# Tuning a minibinder against a fungal acyl-CoA N-acyltransferase

The binder covered a mixed surface on an acyl-CoA N-acyltransferase from Hyaloscypha variabilis: a helix with exposed nonpolar side chains, a cluster of lysines and arginines, and a loop offering both hydrophobic contacts and backbone hydrogen bonds. All structures and outcomes described here were computed, so each verdict reflects a prediction rather than a laboratory measurement.

Target sequence: MSASQASQESEFPYTISPARTPADMEAIRSLLKIYSHGQREKQAAILNAESASLPGRFSPPHGEMLLARANSSEQEAIGWIGLRPFPALSDPQAEVCNTNACKAKRLYVAEKYRGWGIGKALMREVMRTAKDKGFIEMRISVERTLKKEIEIYKRWGFVGIDKYFESVLPGLNHLVYLSFKL

Starting binder, 67 residues: MTELEKAEALLREFARDFDGGNSGPDSPTILAFERYFAKYAGADADSDATRLRDILAFLDRVDDEMN

Co-folded model of the target and the binder:
């Protein structure tokens, strides 16, 4: 099977790399701004604070941000994904939790670049990064109404799991939780 | 602003948004924050460092729950 074929034949050239420079942070802030328009209005305070403090919870060495840029003279930002440990290092449970797990969050590909497999490439690369950092499990959360996305993740090897953290907000039950062994 | 002051402002801003303008002590979000950390209270429970850590951990859980 020519595994490289899904990645090369209908794709324009782009590069995925760790985000490091101030320009990389500004690129991710721009993508986050667009991403936030598709999110719950009540998340705005949290997403604004995340943007202002980048790399924040995604800071190396325990976290990471991967940024996709077009191989053009403008090298425009076309997508990104964030990686962090779970539980967060600030969580009191981090000292007693023995899962060595991470979460991938904020997967986003700009609309004009969708349909080229860039989201899968970002996920694949963040899985490699997480494995290299020593994580043994990657977790994601998906809106339960996004059934096509859930099936795609399952085809990529994610499996459904129960919610794995204590609820802290009343009345929310809108997510499916998925896990991948790294 | 100190990091604690920033974190407290963010918690109140989120509570105001989530609870329809209420970020006072009877807001459901503020009550949830207090309950979540009551079980971790110890001798150092009122230090600035502990409070900052608690607010950041709570906001991480809020983010996980909202997505």
């Amino acid at each position: 099977m020519s595994a490289s074929q899904a990645s090369q034949e209908s794709e324009f050239p782009y590069t995925i790399s760790p985000a490091r420079t101030p320009a990389d942070m500004e690129a991710i802030r721009s993508l986050l701004k667009i991403y936030s328009h598709g999110q719950r209005e009540k998340q705005a305070a949290i997403l604004n604070a995340e943007s202002a403090s980048l790399p924040g919870r995604f800071s190396p060495p325990h976290g990471e941000m991967l940024l996709a840029r077009a191989n053009s003279s403008e090298q425009e930002a076309i997508g990104w994904i964030g990686l962090r440990p779970f539980p967060a290092l600030s969580d009191p449970q981090a000292e007693v939790c023995n899962t060595n797990a991470c979460k991938a969050k904020r997967l986003y590909v700009a609309e004009k670049y969708r349909g080229w497999g860039i989201g899968k490439a970002l996920m694949r690369e963040v899985m490699r990064t997480a494995k290299d950092k020593g994580f043994i499990e990657m977790r994601i959360s998906v809106e339960r109404t996004l059934k096509k996305e859930i099936e795609i993740y399952k085809r990529w090897g994610f499996v459904g799991i129960d919610k794995y953290f204590e609820s802290v907000l009343p009345g929310l039950n809108h997510l499916v939780y998925l896990s991948f062994k790294l | 602003m100190t990091e604690l002051e920033k974190a407290e402002a963010l918690l109140r801003e989120f509570a105001r948004d989530f609870d329809g303008g209420n970020s006072g002590p009877d807001s459901p979000t503020i009550l949830a924050f207090e309950r979540y950390f009551a079980k971790y209270a110890g001798a150092d429970a009122d230090s600035d460092a502990t409070r900052l850590r608690d607010i950041l951990a709570f906001l991480d859980r809020v983010d996980d729950e909202m997505n």

On the target, the helix included Lys42 to Ala49, the basic cluster comprised Arg57, Arg84, Lys103, Lys105 and Arg106, and the loop spanned Lys163 to His174. The binder made most of its contacts through the last of its three helices. Each mutant was built on the current lead, initially the starting binder, and compared with it.

## 1. F18L + E65L

Binder Phe18, in helix 1, lay against target Lys42 and Leu169. Binder Glu65, in helix 3, formed a salt bridge with target Lys163 and hydrogen bonds to Ser167 and the backbone of Val168 and Leu169.

The mutant came out behind in the prediction and was dropped. Leu18 still touched target Lys42. Leu65 rested on target Ser167 and Leu172 and found new backbone hydrogen bonds, but lost the glutamate's polar network. That loss was the likelier cause, although the two mutations were not separated.

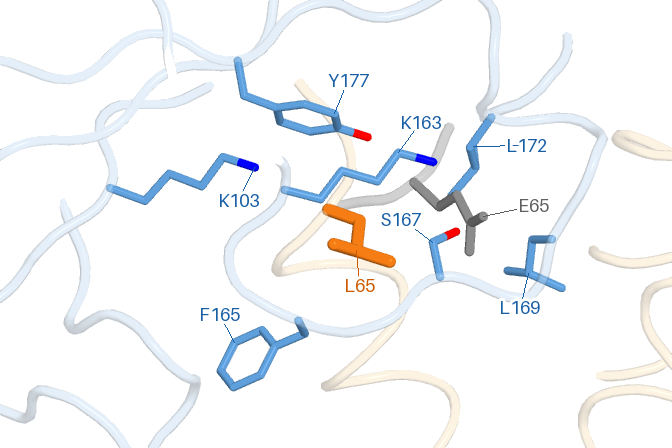
E65L near target Lys163, Ser167 and Leu169, with the old side chain gray, the new one orange and target residues blue. Each close-up shows one of several predicted models, with close polar atoms joined by dashes; only those that persist from model to model count as bonds in the text.

## 2. D48E

Asp48, in the binder's third helix, had no lasting contact with the target. Lengthening it left the prediction essentially level, and the current lead stayed. Glu48 found no partner either, as might be expected when the same charge is kept away from the interface.

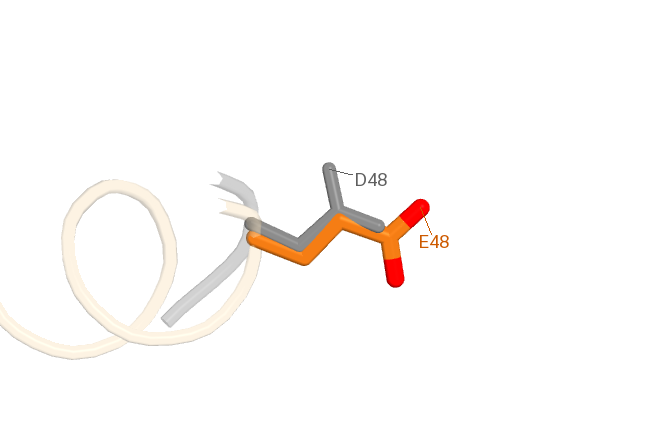
D48E, with no target residue near enough to be drawn.

## 3. Y40F + L59Q

Binder Tyr40, in helix 2, leaned on target Pro92, while binder Leu59, in helix 3, only grazed target Ile46.

Together the mutations were expected to hurt, and neither was kept. Phe40 touched target Pro92 and Gln93, and Gln59 stayed at the margin. Some contacts appeared elsewhere, but the binder's last two residues lost backbone hydrogen bonds to target His174 and Gln43. These mixed changes did not single out a cause.

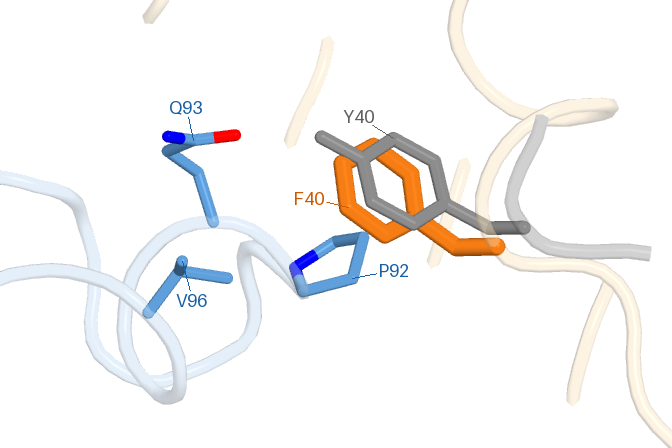
Y40F beside target Pro92, Gln93 and Val96.

## 4. R61N + E65V

Arg61, in binder helix 3, paired with target Asp91, hydrogen-bonded to Gln93 and lay against Phe165 and Val168. Binder Glu65 held the target loop around Ser167.

This pair fell far behind and was discarded. The binder could no longer be placed reliably on the target. Shorter, uncharged side chains probably could not sustain the two polar networks, though each mutation's share was unknown.

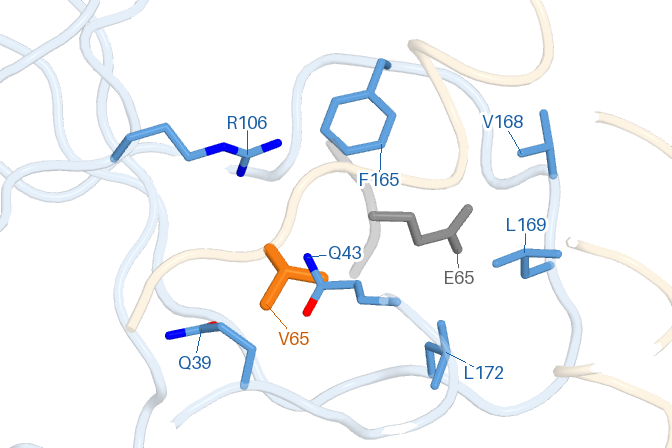
E65V, overlaid on the current lead's pose, near target Phe165, Val168 and Leu169.

## 5. D63F

From helix 3, binder Asp63 formed salt bridges with target Arg57, Lys105 and Arg106. It also touched target Ile46 and sat close to the like-charged Glu50.

The prediction put the mutant far behind, so aspartate stayed. Phe63 lay against target Ile46, Glu50 and Arg106 but could form no salt bridges. Attraction to the basic cluster apparently mattered much more than adding nonpolar surface or relieving repulsion from a nearby acid.

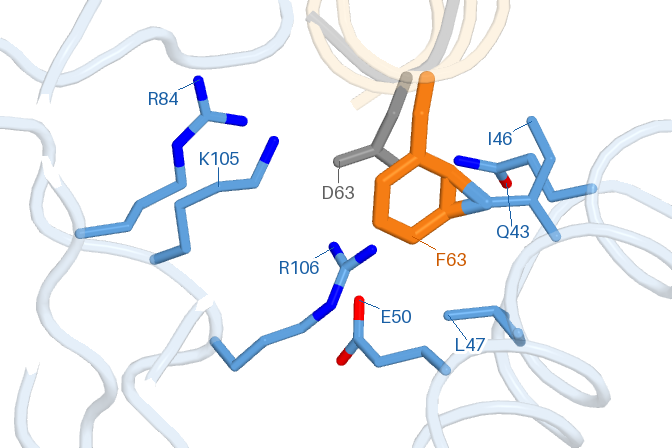
D63F among target Ile46, Glu50, Lys105 and Arg106.

## 6. E13W

Binder Glu13, in helix 1, rested on target Ala45. Tryptophan here was expected to hurt badly and was rejected. No dependable binding arrangement emerged. The large ring may have been hard to fit against the target helix, or the negative charge may have mattered, but the modest original contact did not explain so large an effect.

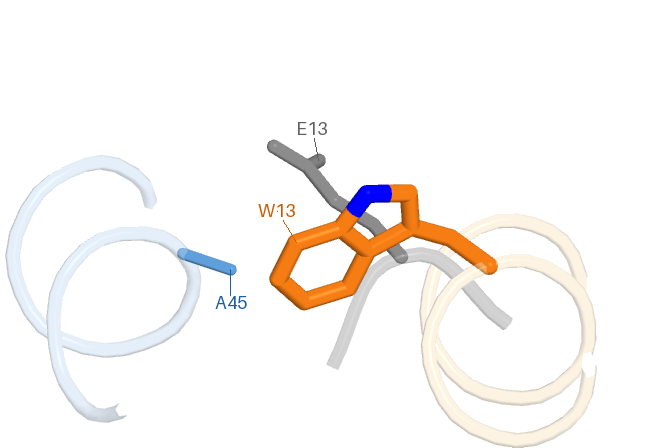
E13W, overlaid on the current lead's pose, next to target Ala45.

## 7. M66E

At the end of helix 3, binder Met66 nestled against target Lys42, Gln43 and Leu169, with its backbone hydrogen-bonded to His174.

Glutamate came out behind and was not adopted. Glu66 touched target Gln43 and Leu172 but left Lys42 and Leu169, and its backbone bonded to Lys105 and Ser141 instead. Methionine's flexible, nonpolar chain probably suited the leucine and the lysine's hydrocarbon stem better than a carboxylate did.

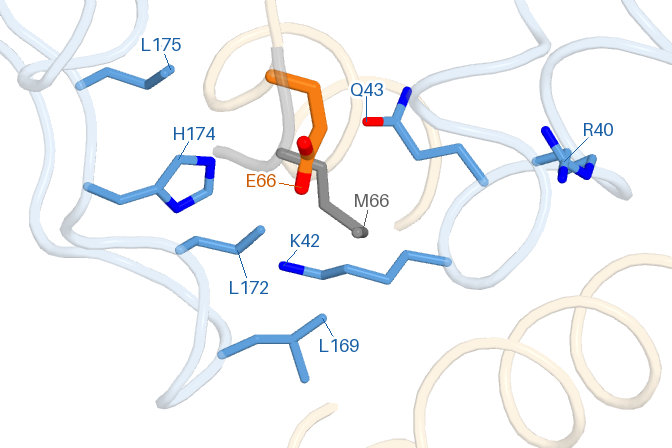
M66E with target Lys42, Gln43, Leu169 and His174.

## 8. F18M

Binder Phe18 contacted target Lys42 and Leu169 and made a backbone hydrogen bond to the lysine. With methionine, the prediction was about even, and the current lead was retained. Met18 kept only the packing against target Lys42, suggesting that the aromatic ring was dispensable. This also pointed toward E65L as the main liability in mutant 1.

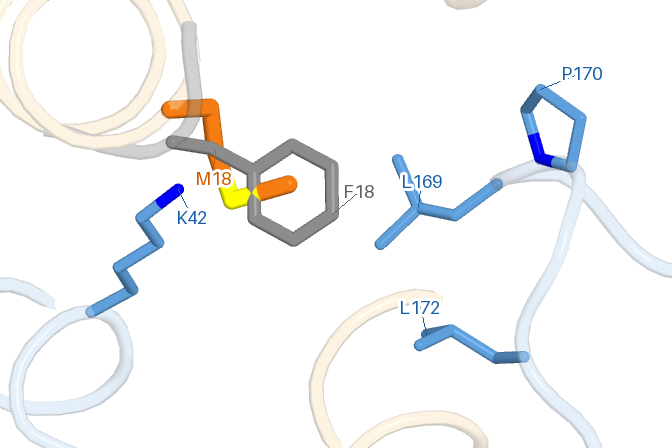
F18M near target Lys42, Leu169 and Leu172.

## 9. D60P

Within helix 3, binder Asp60 made a salt bridge to target Arg57 and touched Ala88.

The mutant trailed by a wide margin and was set aside, with its position on the target left uncertain. Proline lacks the backbone amide hydrogen needed for helical hydrogen bonding, so it may have distorted the main binding helix as well as removing a charge pair.

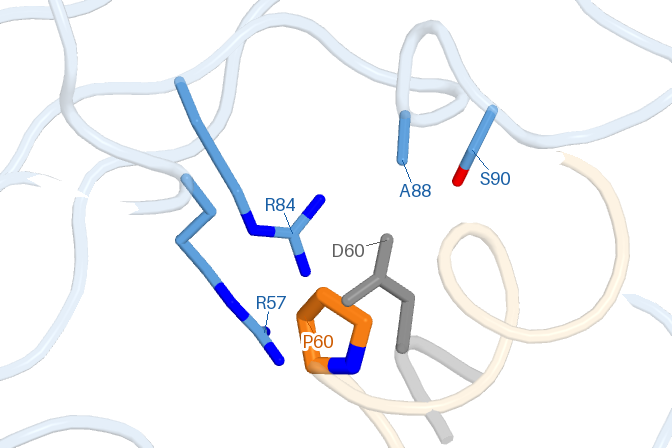
D60P, overlaid on the current lead's pose, near target Arg57, Arg84 and Ala88.

## 10. D17E

Binder Asp17, in helix 1, only brushed target Lys42 and Ala45. The mutation was expected neither to help nor to hurt, and it was not carried forward. The longer Glu17 reached target Lys42 and Ala44 and hydrogen-bonded to the backbone of Ala45. The cost of ordering and desolvating a flexible, charged side chain may have offset these gains.

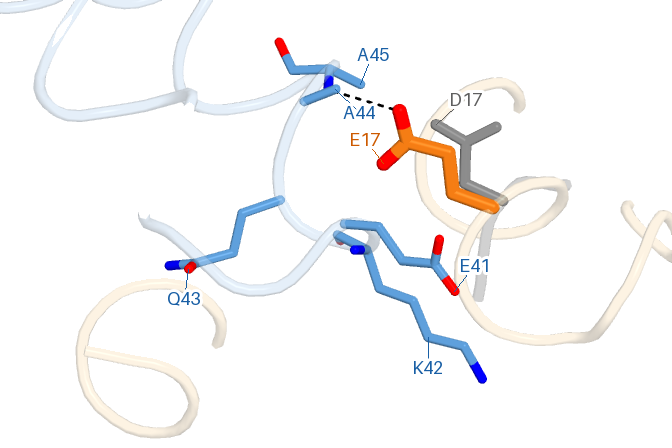
D17E beside target Lys42, Ala44 and Ala45.

## 11. R61W

Binder Arg61 linked two parts of the target: Asp91 and Gln93 on one side, Phe165 and Val168 on the other.

Tryptophan came out far behind, and arginine was kept. The prediction yielded no trustworthy placement from which to read new contacts. Together with mutant 4, this suggested that the site needed arginine's reach and positive, hydrogen-bonding tip, which bulk could not replace.

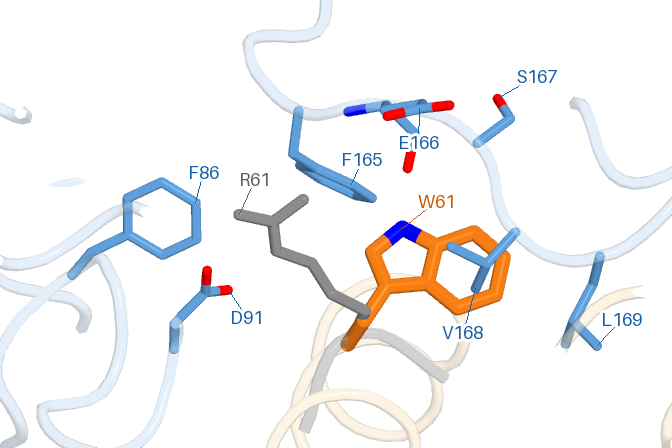
R61W, overlaid on the current lead's pose, among target Asp91, Phe165 and Val168.

## 12. L10V

Binder Leu10, in helix 1, sat against target Ala45 and Ala49.

This mutant came out ahead in the prediction and became the current lead. Val10 touched target Ala49, and binder Leu59 now settled against target Ile46, although binder Asp63 lost its salt bridge to target Arg57. A smaller nonpolar side chain may have let the binder sit more comfortably against the target helix.

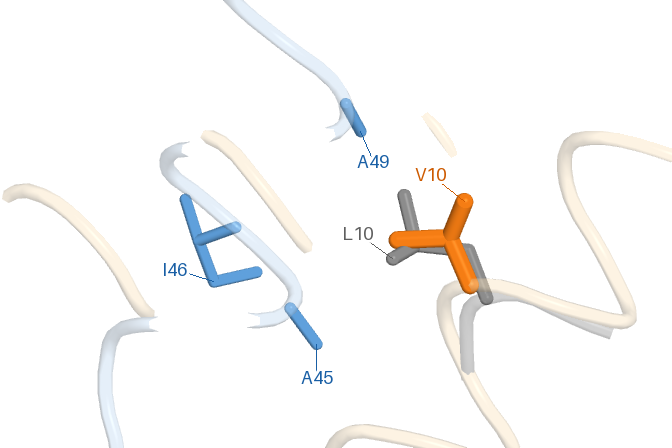
L10V facing target Ala45, Ile46 and Ala49.

## 13. D17N + V62A

Binder Asp17 still made only glancing contact with target Lys42 and Ala45. Binder Val62, in helix 3, touched target Ile46 and Leu169.

The pair was expected to help, and both mutations joined L10V in the current lead. Asn17 lay against target Lys42, while Ala62 kept only Leu169. Binder Asp63 gained a hydrogen bond to target Gln43, and binder Glu65 added packing with target Lys163, even as helix 2 lost some contacts. Less bulk at 62 may have let helix 3 settle, or a neutral amide may have suited 17; neither mutation was tested alone.

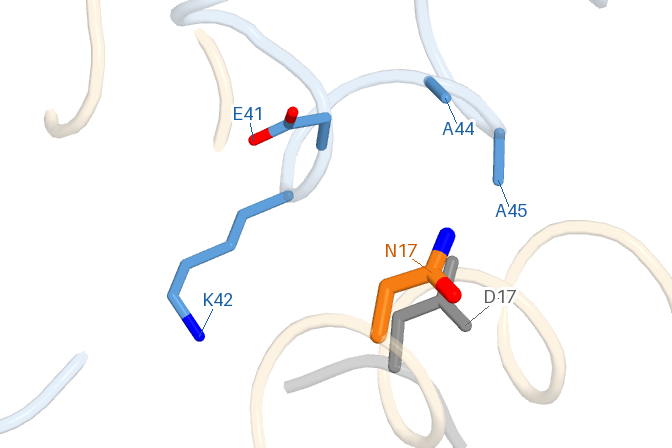
D17N near target Glu41, Lys42 and Ala45.

## 14. F18V + Y40E

In the current lead, Phe18 touched target Lys42, Leu169 and Leu172. Binder Tyr40 met target Pro92 and hydrogen-bonded to Glu166.

The result was roughly a tie, so the current lead stood. Val18 scarcely reached target Lys42, Glu40 had no stable partner, and binder Lys39 lost its salt bridge to target Glu166. Both aromatic residues seemed peripheral, although new contacts, such as binder Phe37 with target Val168, may have compensated.

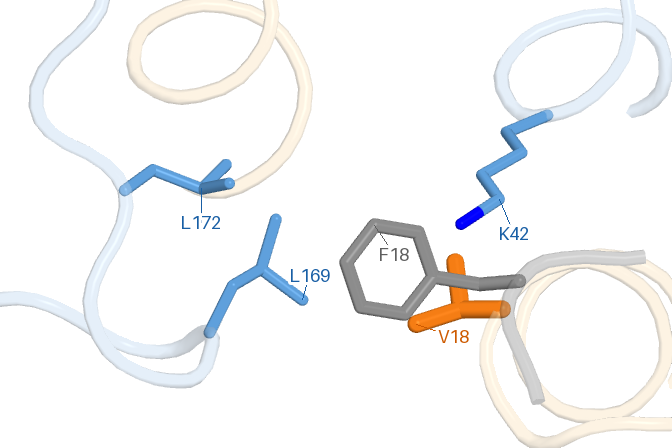
F18V with target Lys42, Leu169 and Leu172.

## 15. F58S

Binder Phe58, in helix 3, pressed against target Val168. Serine put the design far behind in the prediction and was rejected. No convincing bound structure was found. A small polar residue probably removed hydrophobic support for the target loop and may also have loosened the binder's own core.

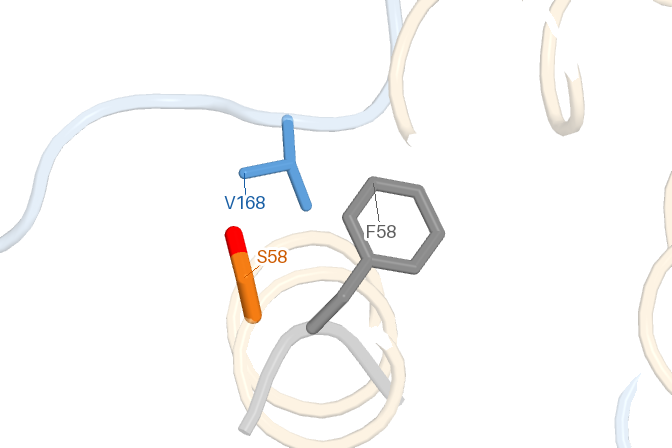
F58S, overlaid on the current lead's pose, beside target Val168.

## 16. E13R + M66Q

Binder Glu13 touched target Ala45, and binder Met66 lay among target Lys42, Gln43 and Leu169.

These mutations were expected to hurt greatly and were left out. Arg13 still met target Ala45. Gln66 retained target Gln43 and the backbone bond to His174 but lost Lys42 and Leu169, as Glu66 had. Poorer nonpolar packing was a plausible cause, though the charge reversal at 13 could also have contributed.

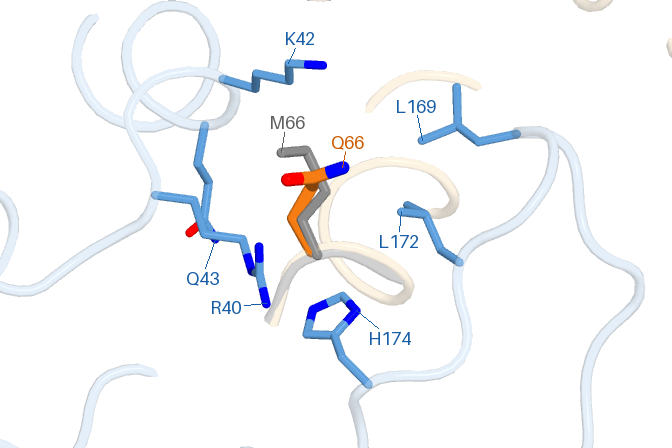
M66Q among target Lys42, Gln43, Leu169 and His174.

## 17. E65R + N67E

Binder Glu65 gripped the target loop from Lys163 to Leu169. The binder's terminal Asn67 touched target Ser141 and Leu175 and made backbone hydrogen bonds to Tyr35 and Arg40.

The mutant finished far behind, leaving the current lead unchanged. Arg65 abandoned those loop contacts to pair with target Glu143, close to the like-charged Arg40. Glu67 hydrogen-bonded to target Tyr153 but approached the acidic Glu149. Loss of the loop anchor and the new repulsions probably outweighed the gains, with neither mutation isolated.

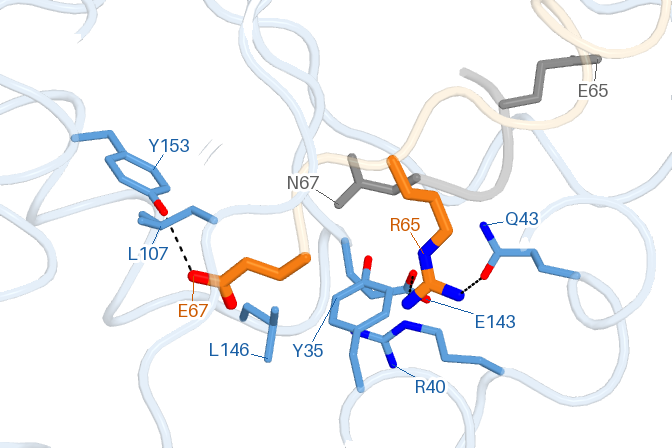
E65R + N67E, with the previous binder overlaid on the new pose, near target Arg40, Glu143 and Tyr153.

## What this target wants from a binder

The best design overall carried L10V + D17N + V62A. It came out ahead of the starting binder, with a confidently predicted interface.

Final sequence: MTELEKAEAVLREFARNFDGGNSGPDSPTILAFERYFAKYAGADADSDATRLRDILAFLDRADDEMN

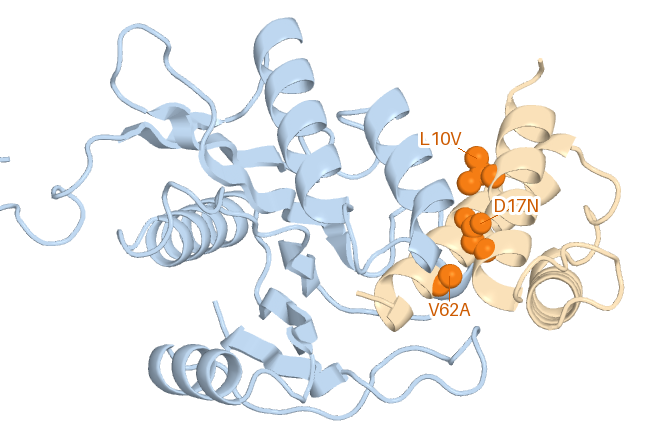
The final complex, with the target pale blue, the binder pale orange and the side chains changed by L10V + D17N + V62A as orange spheres.

The predictions favored an interface carried by binder helix 3. Acidic Asp60, Asp63 and the untested Asp64 faced the target's basic cluster. Binder Arg61 supplied a long, positive partner for target Asp91, while binder Glu65 offered a carboxylate to target Lys163, Ser167 and the loop backbone. Sizeable nonpolar side chains were preferred at binder positions 58 and 66, against target Val168 and Leu169.

Near the target helix, the predictions favored a compact valine at binder position 10, plus asparagine at 17 together with alanine at 62. Binder positions 18 and 48 appeared more forgiving. The predictions argued against proline within helix 3, tryptophan at 13, polar replacements at 58 or 66, and giving up the charged anchors at 61, 63 and probably 65.